The binder covers a stretch of β-sheet on chorismate mutase from Streptomyces, where exposed aliphatic side chains lie beside a cluster of arginines.

Target sequence: MSPAPGPAAVRAVRGGITVAEDSPRQIADATRTLVGELLVRNGLERDAVISLIFTCSPDLTSDTPALALREDGWEVPALCAADTAWSGAPARTVRVLAHVTSCGPLAPVYLGDCAPTRPVQSPA

Starting minibinder, 68 residues: STEKYTVYALINGELKKADVELPKGADVFDVIEEGIAEIIERYGFDNDRTVKVYKDGKEIFYEKNPLN

Structure prediction before any mutation:
């Protein structure tokens, strides 16, 4: 017996993908793959997506992920920012934070060796 | 122990904000996730593309090659 889904609400889901090289084509292809997998694995359609926020690791400088989505006719707000110097961030990585309407739960999607590892916080 | 942030998003041509307080160790996506969810819930979200994050009065999240 599976639990019933909750009510639809604004929810967030994260993802990332390793990009083969710093080129506009590779960044665009990786971005399309990441977003497609994020939706498919979470049972989301495009119209459930409220916003997409991307970051690029510092070694990805040749283009922005959001451009690929505009070329594919996405009408949702998409923003790309440079990743700040975040400790432990993997190389050649595009990350995404999506806000969606969903009944949950949602699972993050990481393609390649780019899933974050967070240290367990210790008591002081 | 917690840290305070302010998240801004442009909604219908007006800059809206949410104050976010998170435990130490939060990354910028943690801040954006909570702040944007609050802004969306209060004001909705349309095709504006500006997001800014501030900590202690300093901007800590920068747009890269924004699509105008």
């Amino acid at each position: 017996m599976s639990p019933a889904p909750g009510p639809a609400a604004v929810r967030a889901v994260r993802g990332g993908i390793t990009v083969a090289e710093d080129s506009p084509r590779q960044i665009a292809d990786a971005t399309r793959t990441l977003v497609g997998e994020l939706l498919v694995r979470n049972g989301l359609e495009r119209d459930a997506v409220i916003s997409l926020i991307f970051t690029c690791s510092p070694d990805l400088t040749s283009d922005t992920p959001a451009l690929a989505l505009r070329e594919d006719g996405w009408e949702v707000p998409a923003l790309c920012a440079a990743d700040t110097a975040w400790s432990g961030a993997p190389a050649r990585t595009v990350r995404v934070l999506a806000h969606v309407t969903s009944c949950g739960p949602l699972a993050p999607v990481y393609l390649g060796d780019c899933a974050p590892t967070r240290p367990v916080q210790s008591p002081a | 122990s917690t840290e305070k942030y302010t998240v801004y998003a442009l909604i219908n041509g007006e800059l809206k904000k949410a104050d976010v307080e998170l435990p130490k160790g939060a990354d910028v996506f943690d801040v954006i996730e909570e702040g944007i969810a609050e802004i969306i819930e209060r004001y909705g979200f349309d095709n504006d593309r500006t997001v800014k994050v501030y900590k202690d009065g300093k901007e800590i999240f920068y747009e890269k090659n924004p699509l105008n």

Structures and effects alike are computational: a prediction, not an assay, decides each verdict. Each variant is made from, and compared with, the best design so far, called the incumbent. Edits carry forward only when a variant replaces it. Residues belong to the binder unless marked as the target's.

Variant 1 is Glu33Thr + Ala37Gly + Asn65Lys. In the helix, Glu33 touches target Ala12 and forms a salt bridge with target Arg14, while Ala37 has no stable partner; loop residue Asn65 grazes target Thr64. The predicted effect on binding is neutral. Thr33 hydrogen-bonds to target Arg14 and reaches target Leu97, and positions 33 and 37 gain backbone hydrogen bonds to target His99, perhaps offsetting the lost salt bridge.

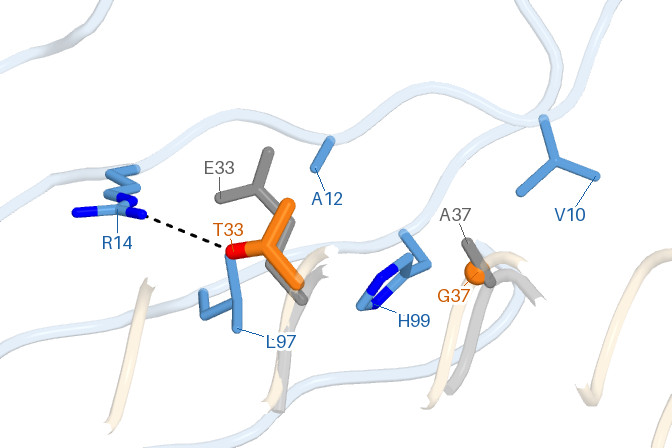
Glu33Thr + Ala37Gly near target Arg14, Leu97 and His99, with old side chains gray, new ones orange and target residues blue. The close-ups each come from a single predicted structure, whose polar contacts are dashed; only those that persist from model to model count as bonds in the text.

Variant 2 is Asp30Glu + Lys64Ile. Helical Asp30 pairs with target Arg14 and Arg118; Lys64, in the fourth strand, hydrogen-bonds to the backbone of target Leu60 and Cys80. For this pair, binding is predicted to worsen. The binder cannot be placed reliably, so disturbed charge pairing and a lost side-chain hydrogen bond are only possible explanations.

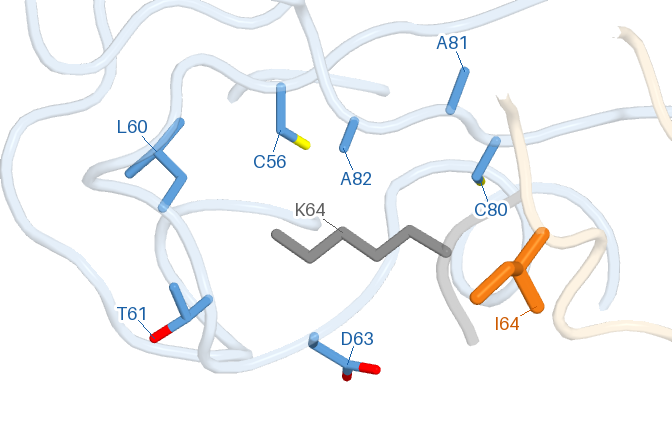
Lys64Ile near target Leu60, Cys80, Ala81 and Ala82.

Variant 3, Ile36Val + Phe45Trp, alters a helix residue resting on target His99 and a loop residue against target Ile50. The computed binding verdict is steady. Val36 keeps its partner and Trp45 extends to target Ser51 and Pro77, but Lys64 loses its backbone bond to target Cys80, so gains and losses may cancel.

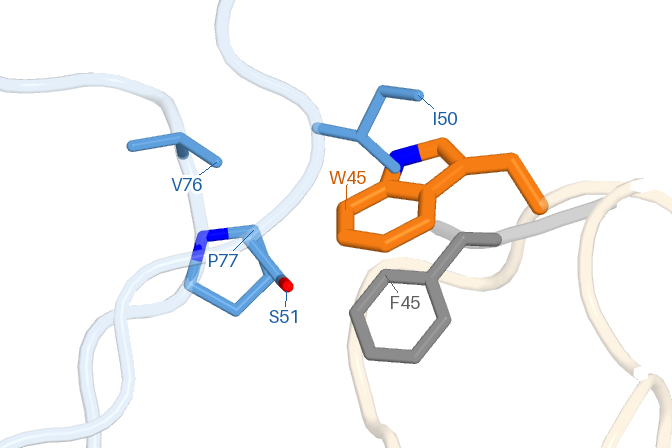
Phe45Trp near target Ile50, Ser51 and Pro77.

Variant 4, Glu33Tyr + Leu67Tyr, replaces the glutamate beside target Ala12 and Arg14 and a loop leucine with no lasting contact. The modelled effect on binding is negative. No dependable complex emerges; an aromatic ring may be too large where the helix meets the target's sheet.

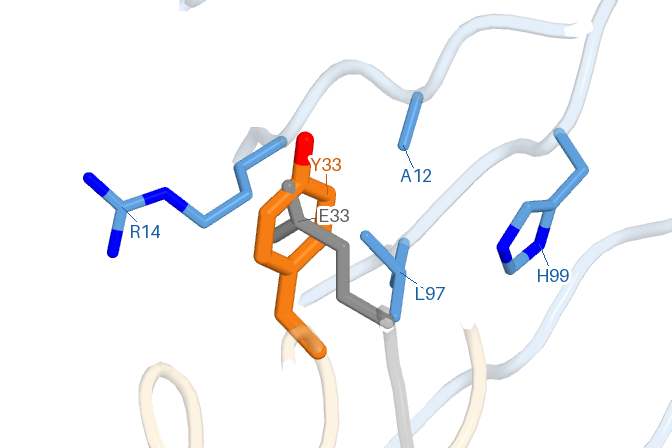
Glu33Tyr near target Ala12, Arg14, Leu97 and His99.

Variant 5 is Phe29Glu + Ile32Val, both in the helix. Phe29 lies among target Arg14, Ile53, Thr55, Arg95, Val96 and Leu97, and Ile32 also touches that leucine. Here predicted binding worsens sharply. The placement is uncertain, but removing nonpolar surface from both positions at once plausibly undermines this helix's grip.

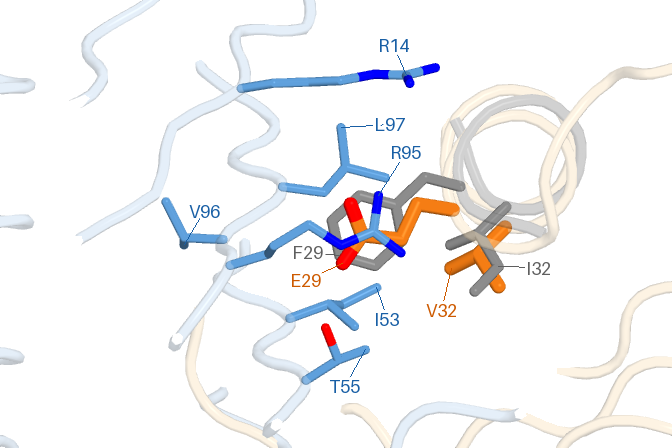
Phe29Glu + Ile32Val, laid onto the earlier design's pose, near target Ile53, Arg95 and Leu97.

Variant 6, Ile36Asp + Leu67Ile, changes the isoleucine against target His99 and the unengaged loop leucine. The verdict on predicted binding is steady. Asp36 still meets target His99, and Ile67 reaches the target's own Leu67. A histidine can accept polar as well as nonpolar neighbours, which may explain the tolerance.

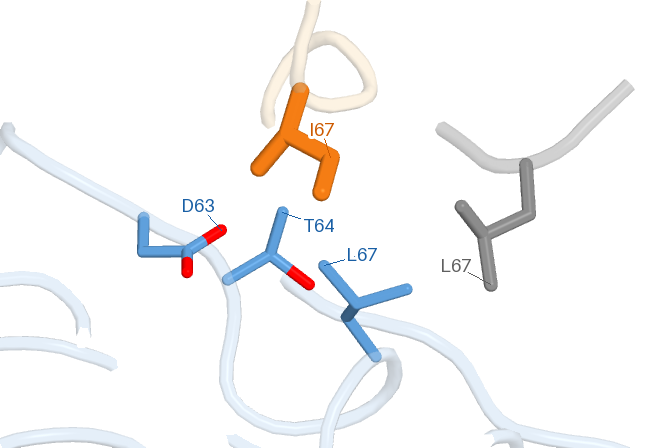
Leu67Ile near target Asp63, Thr64 and Leu67, with the old binder laid onto the new pose.

Variant 7 is Phe29Asp + Phe45Ile + Asn47Tyr. Phe29 covers the patch around target Thr55 and Leu97, Phe45 contacts target Ile50, and loop residue Asn47 brushes target Pro77. The expected effect on binding is strongly negative. There is no trustworthy arrangement to inspect. A short carboxylate probably covers the patch poorly, although the loop edits may contribute.

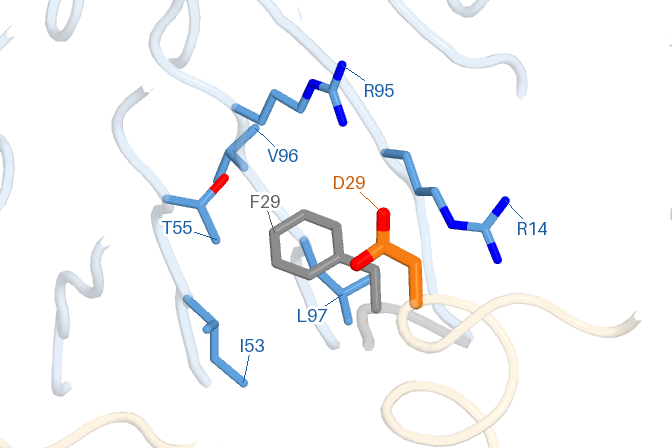
Phe29Asp near target Arg14, Ile53, Thr55 and Leu97.

Variant 8 is Ala26Asp + Glu33Ala + Asp48Val. Loop residues Ala26 and Asp48 lack stable partners, whereas Glu33 pairs with target Arg14. With these edits, modelled binding holds. Asp26 forms a salt bridge with target Arg118, and Ala33 meets target Leu97 and makes a backbone hydrogen bond to target His99. These gains may balance the contacts that positions 29 and 33 lose with target Arg14.

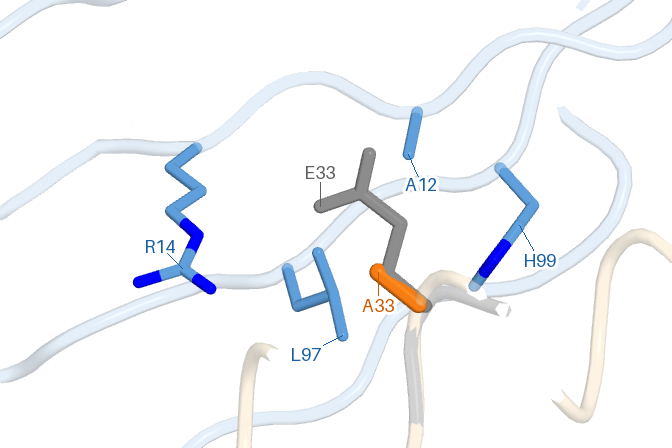
Glu33Ala near target Ala12, Arg14, Leu97 and His99.

Variant 9, Glu33Ala + Ile36Leu + Phe45Ala, changes residues touching target Arg14, His99 and Ile50, respectively. The predicted binding verdict is much improved, and this becomes the incumbent. The binder shifts: Ala33 meets target Leu97 and His99, Leu36 stays on that histidine, Glu41 hydrogen-bonds to the backbone of target Val10, and Arg49 reaches target Leu79. Smaller side chains at 33 and 45 may let the binder settle better, but no edit is isolated, and Glu33Ala also appears in neutral variant 8.

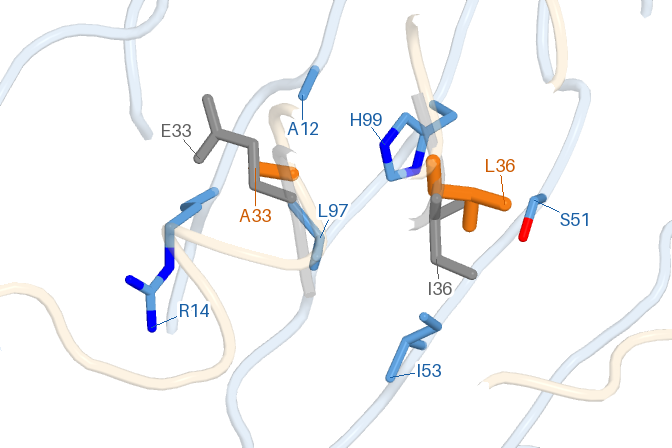
Glu33Ala + Ile36Leu near target Arg14, Ile53, Leu97 and His99.

Variant 10 is Asp27Asn + Phe29Glu + Asn47Asp. Loop residue Asp27 pairs with target Arg14, Phe29 now rests on target Ile53 and Thr55, and Asn47 skims target Glu75 and Pro77. The computed effect on binding is strongly negative. The complex is poorly defined; losing the ring together with a nearby salt bridge is a plausible cause.

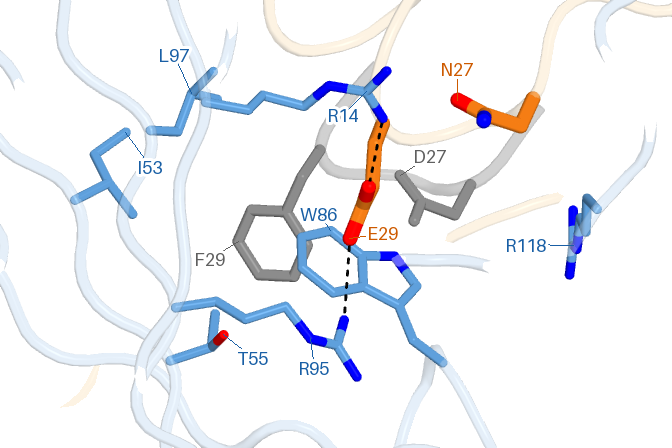
Asp27Asn + Phe29Glu near target Arg14, Ile53, Thr55 and Arg95.

Variant 11 is Ala33Tyr + Glu63Leu. Ala33 sits by target Leu97 and His99, and Glu63, in the fourth strand, lies against target Leu79 and Ala81. For this combination, predicted binding worsens greatly. The binder has no reliable placement, as with tyrosine in variant 4, suggesting crowding at 33, though Leu63 may also interfere.

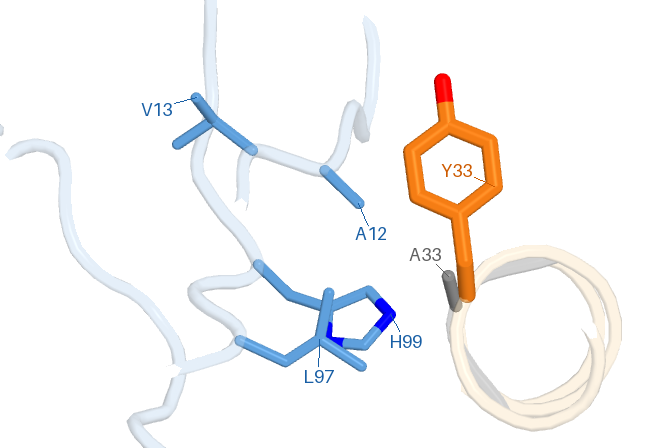
Ala33Tyr near target Ala12, Val13, Leu97 and His99.

Variant 12 is Leu22Phe + Glu41Lys + Glu63Ala. Leu22, in the second strand, has no regular partner, helical Glu41 engages target Val10, and Glu63 touches target Leu79 and Ala81. The modelled binding verdict is improved, and the edits carry forward. Phe22 remains unengaged, Lys41 keeps the contact but loses its hydrogen bond, and Ala63 lightly touches target Ile53 and Leu79 through Ala82. Removing a carboxylate from that nonpolar surface may be what helps.

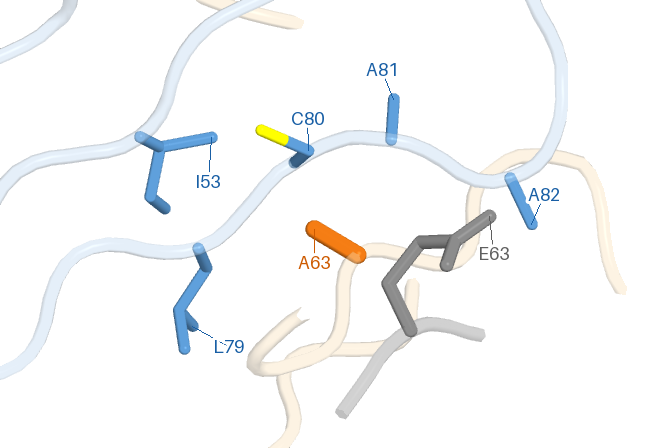
Glu63Ala near target Ile53, Leu79 and Ala81.

Variant 13, Lys41Glu + Asn47Val, restores glutamate beside target Val10 and replaces an asparagine now lying on target Pro77. The predicted effect on binding is positive, making this the incumbent. Val47 contacts target Ser51 and Ala45 meets target Ile50, though Asp27 loses its salt bridge to target Arg14. Closer loop packing or the restored charge could be responsible.

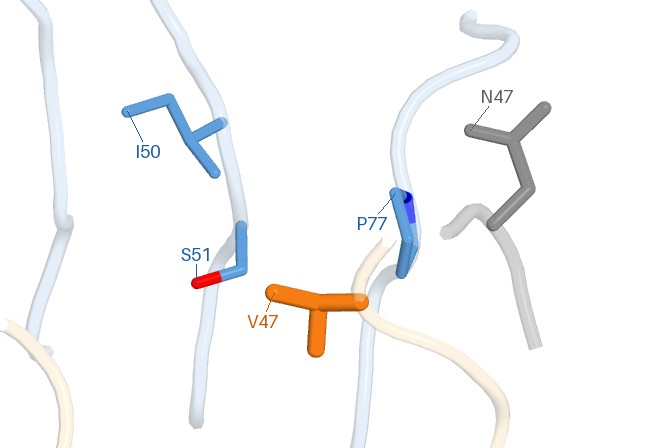
Asn47Val near target Ile50, Ser51 and Pro77, with the old binder laid onto the new pose.

Variant 14 is Ala33Val + Tyr62Leu + Ala63Met. Ala33 adjoins target Leu97 and His99, Tyr62 pairs backbone to backbone with target Ala82, and Ala63 skims the adjoining target strand. Here computed binding worsens markedly. No clear docking results. Added bulk at two close approaches may hold the binder away, although valine resembles the threonine tolerated at 33 earlier, and losing Tyr62 may matter too.

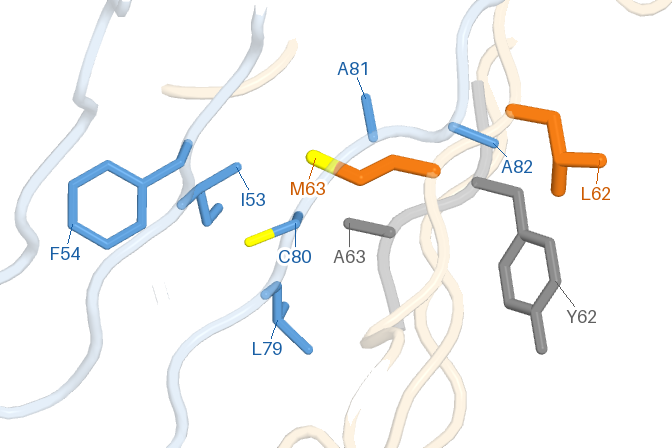
Tyr62Leu + Ala63Met near target Ile53, Leu79, Ala81 and Ala82.

Variant 15 is Phe22Ile + Phe29Glu + Phe61Tyr. Phe22 grazes target Gln121, Phe29 spans the patch including target Thr55, Arg95 and Leu97, and Phe61, in the fourth strand, covers target Ile53, Thr55 and Ala81. The verdict is that predicted binding worsens. Glu29 forms a salt bridge with target Arg95, but Tyr61 retains only target Ala81, and Ala33 leaves target Leu97. The new charge pair apparently fails to repay the lost packing.

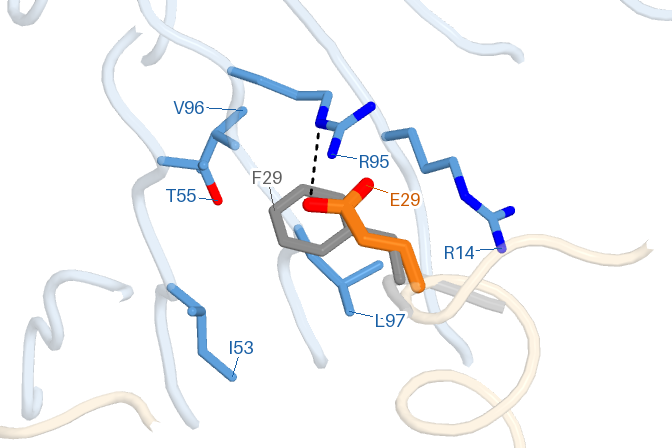
Phe29Glu near target Arg14, Thr55, Arg95 and Leu97.

Variant 16, Val47Asn + Asp48Leu, reverts the valine touching target Ser51 and replaces its unengaged loop neighbour. The expected effect on binding is positive, and both edits are kept. Asn47 has no stable contact, while Leu48 lies against target Pro77 and Leu79, and Ala37 gains a backbone hydrogen bond to target His99. Leucine probably suits that hydrophobic spot better than aspartate does.

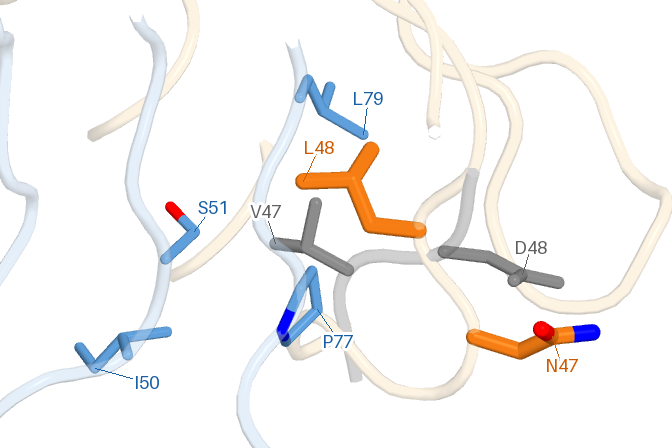
Val47Asn + Asp48Leu near target Ser51, Pro77 and Leu79.

Variant 17 is Phe29Glu + Asn65Ser. Phe29 contacts target Arg14, Thr55 and Arg95 through Leu97, and Asn65 brushes target Ala78 and Leu79. With this pair, predicted binding holds, and the incumbent stays. Ser65 behaves like the asparagine, while Glu29 forms salt bridges with target Arg14 and Arg95. These may compensate for the ring when the surrounding interface is well packed; earlier variants with Glu29 have different backgrounds and also alter Ile32, Asp27 or Phe61.

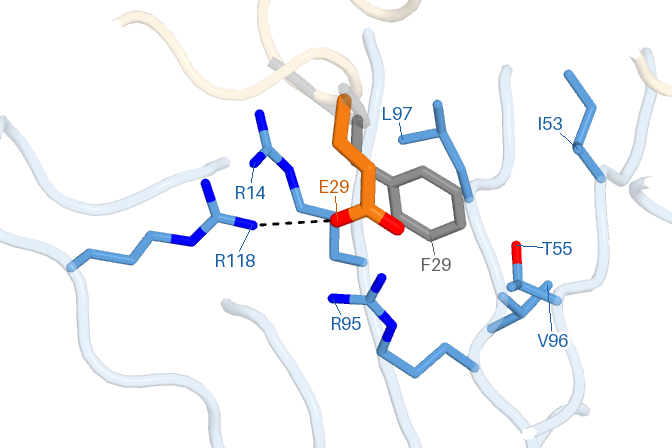
Phe29Glu near target Arg14, Arg95, Leu97 and Arg118.

Variant 18, Phe29Glu + Ala63Ile + Asn65Ser, repeats those edits and enlarges the alanine that skims target Ile53 and Leu79 through Ala82. The computed verdict is weaker binding. Ile63 presses against target Ile53, Leu79, Cys80, Ala81 and Trp86, but Val51 leaves target Ile53, and Glu29 trades target Arg95 for target Arg118. Only Ala63Ile separates this from variant 17, so its bulk probably displaces the binder despite the added contacts.

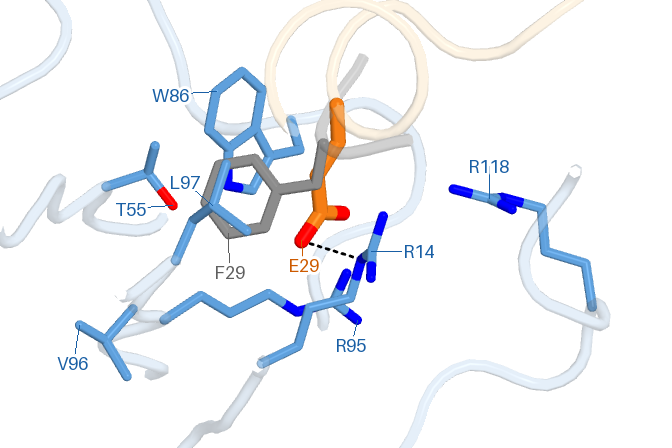
Phe29Glu near target Arg14, Trp86, Arg95 and Arg118.

The best design overall is variant 16, which has a confidently modelled interface and is predicted to bind far better than the start. Its net edits are Leu22Phe + Glu33Ala + Ile36Leu + Phe45Ala + Asp48Leu + Glu63Ala.

Final sequence: STEKYTVYALINGELKKADVEFPKGADVFDVIAEGLAEIIERYGADNLRTVKVYKDGKEIFYAKNPLN

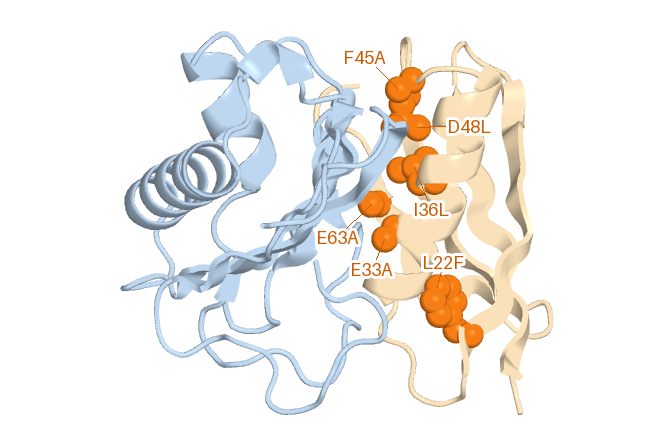
The whole final complex, with the target pale blue, the binder pale orange and side chains that differ from the start as orange spheres.

The predictions favor a binder that lays a helix and a strand closely against the target's sheet. On the helix, Phe29, Ile32 and Ala33 cover target Leu97, Leu36 and Ile40 meet target His99, and Glu41 engages target Val10. Acidic Asp27 and Asp30 pair with target Arg95 and Arg14, respectively. Along the strand, the backbones of Tyr62 and Lys64 bond to target Ala82 and Cys80. Nonpolar Phe61, Val51 and Leu48 together cover target Ile53, Pro77, Leu79 and Ala81.

They also favor alanine at 33, 45 and 63, although those gains all come from combined edits. Position 36 is fairly permissive, and 45 tolerates a large ring. The changes to avoid are tyrosine at 33, bulk at 63, and an acid at 29 combined with edits to nearby interface residues; glutamate there at best matches phenylalanine. On this surface, predicted binding seems to depend more on a close overall fit than on how much any one side chain touches.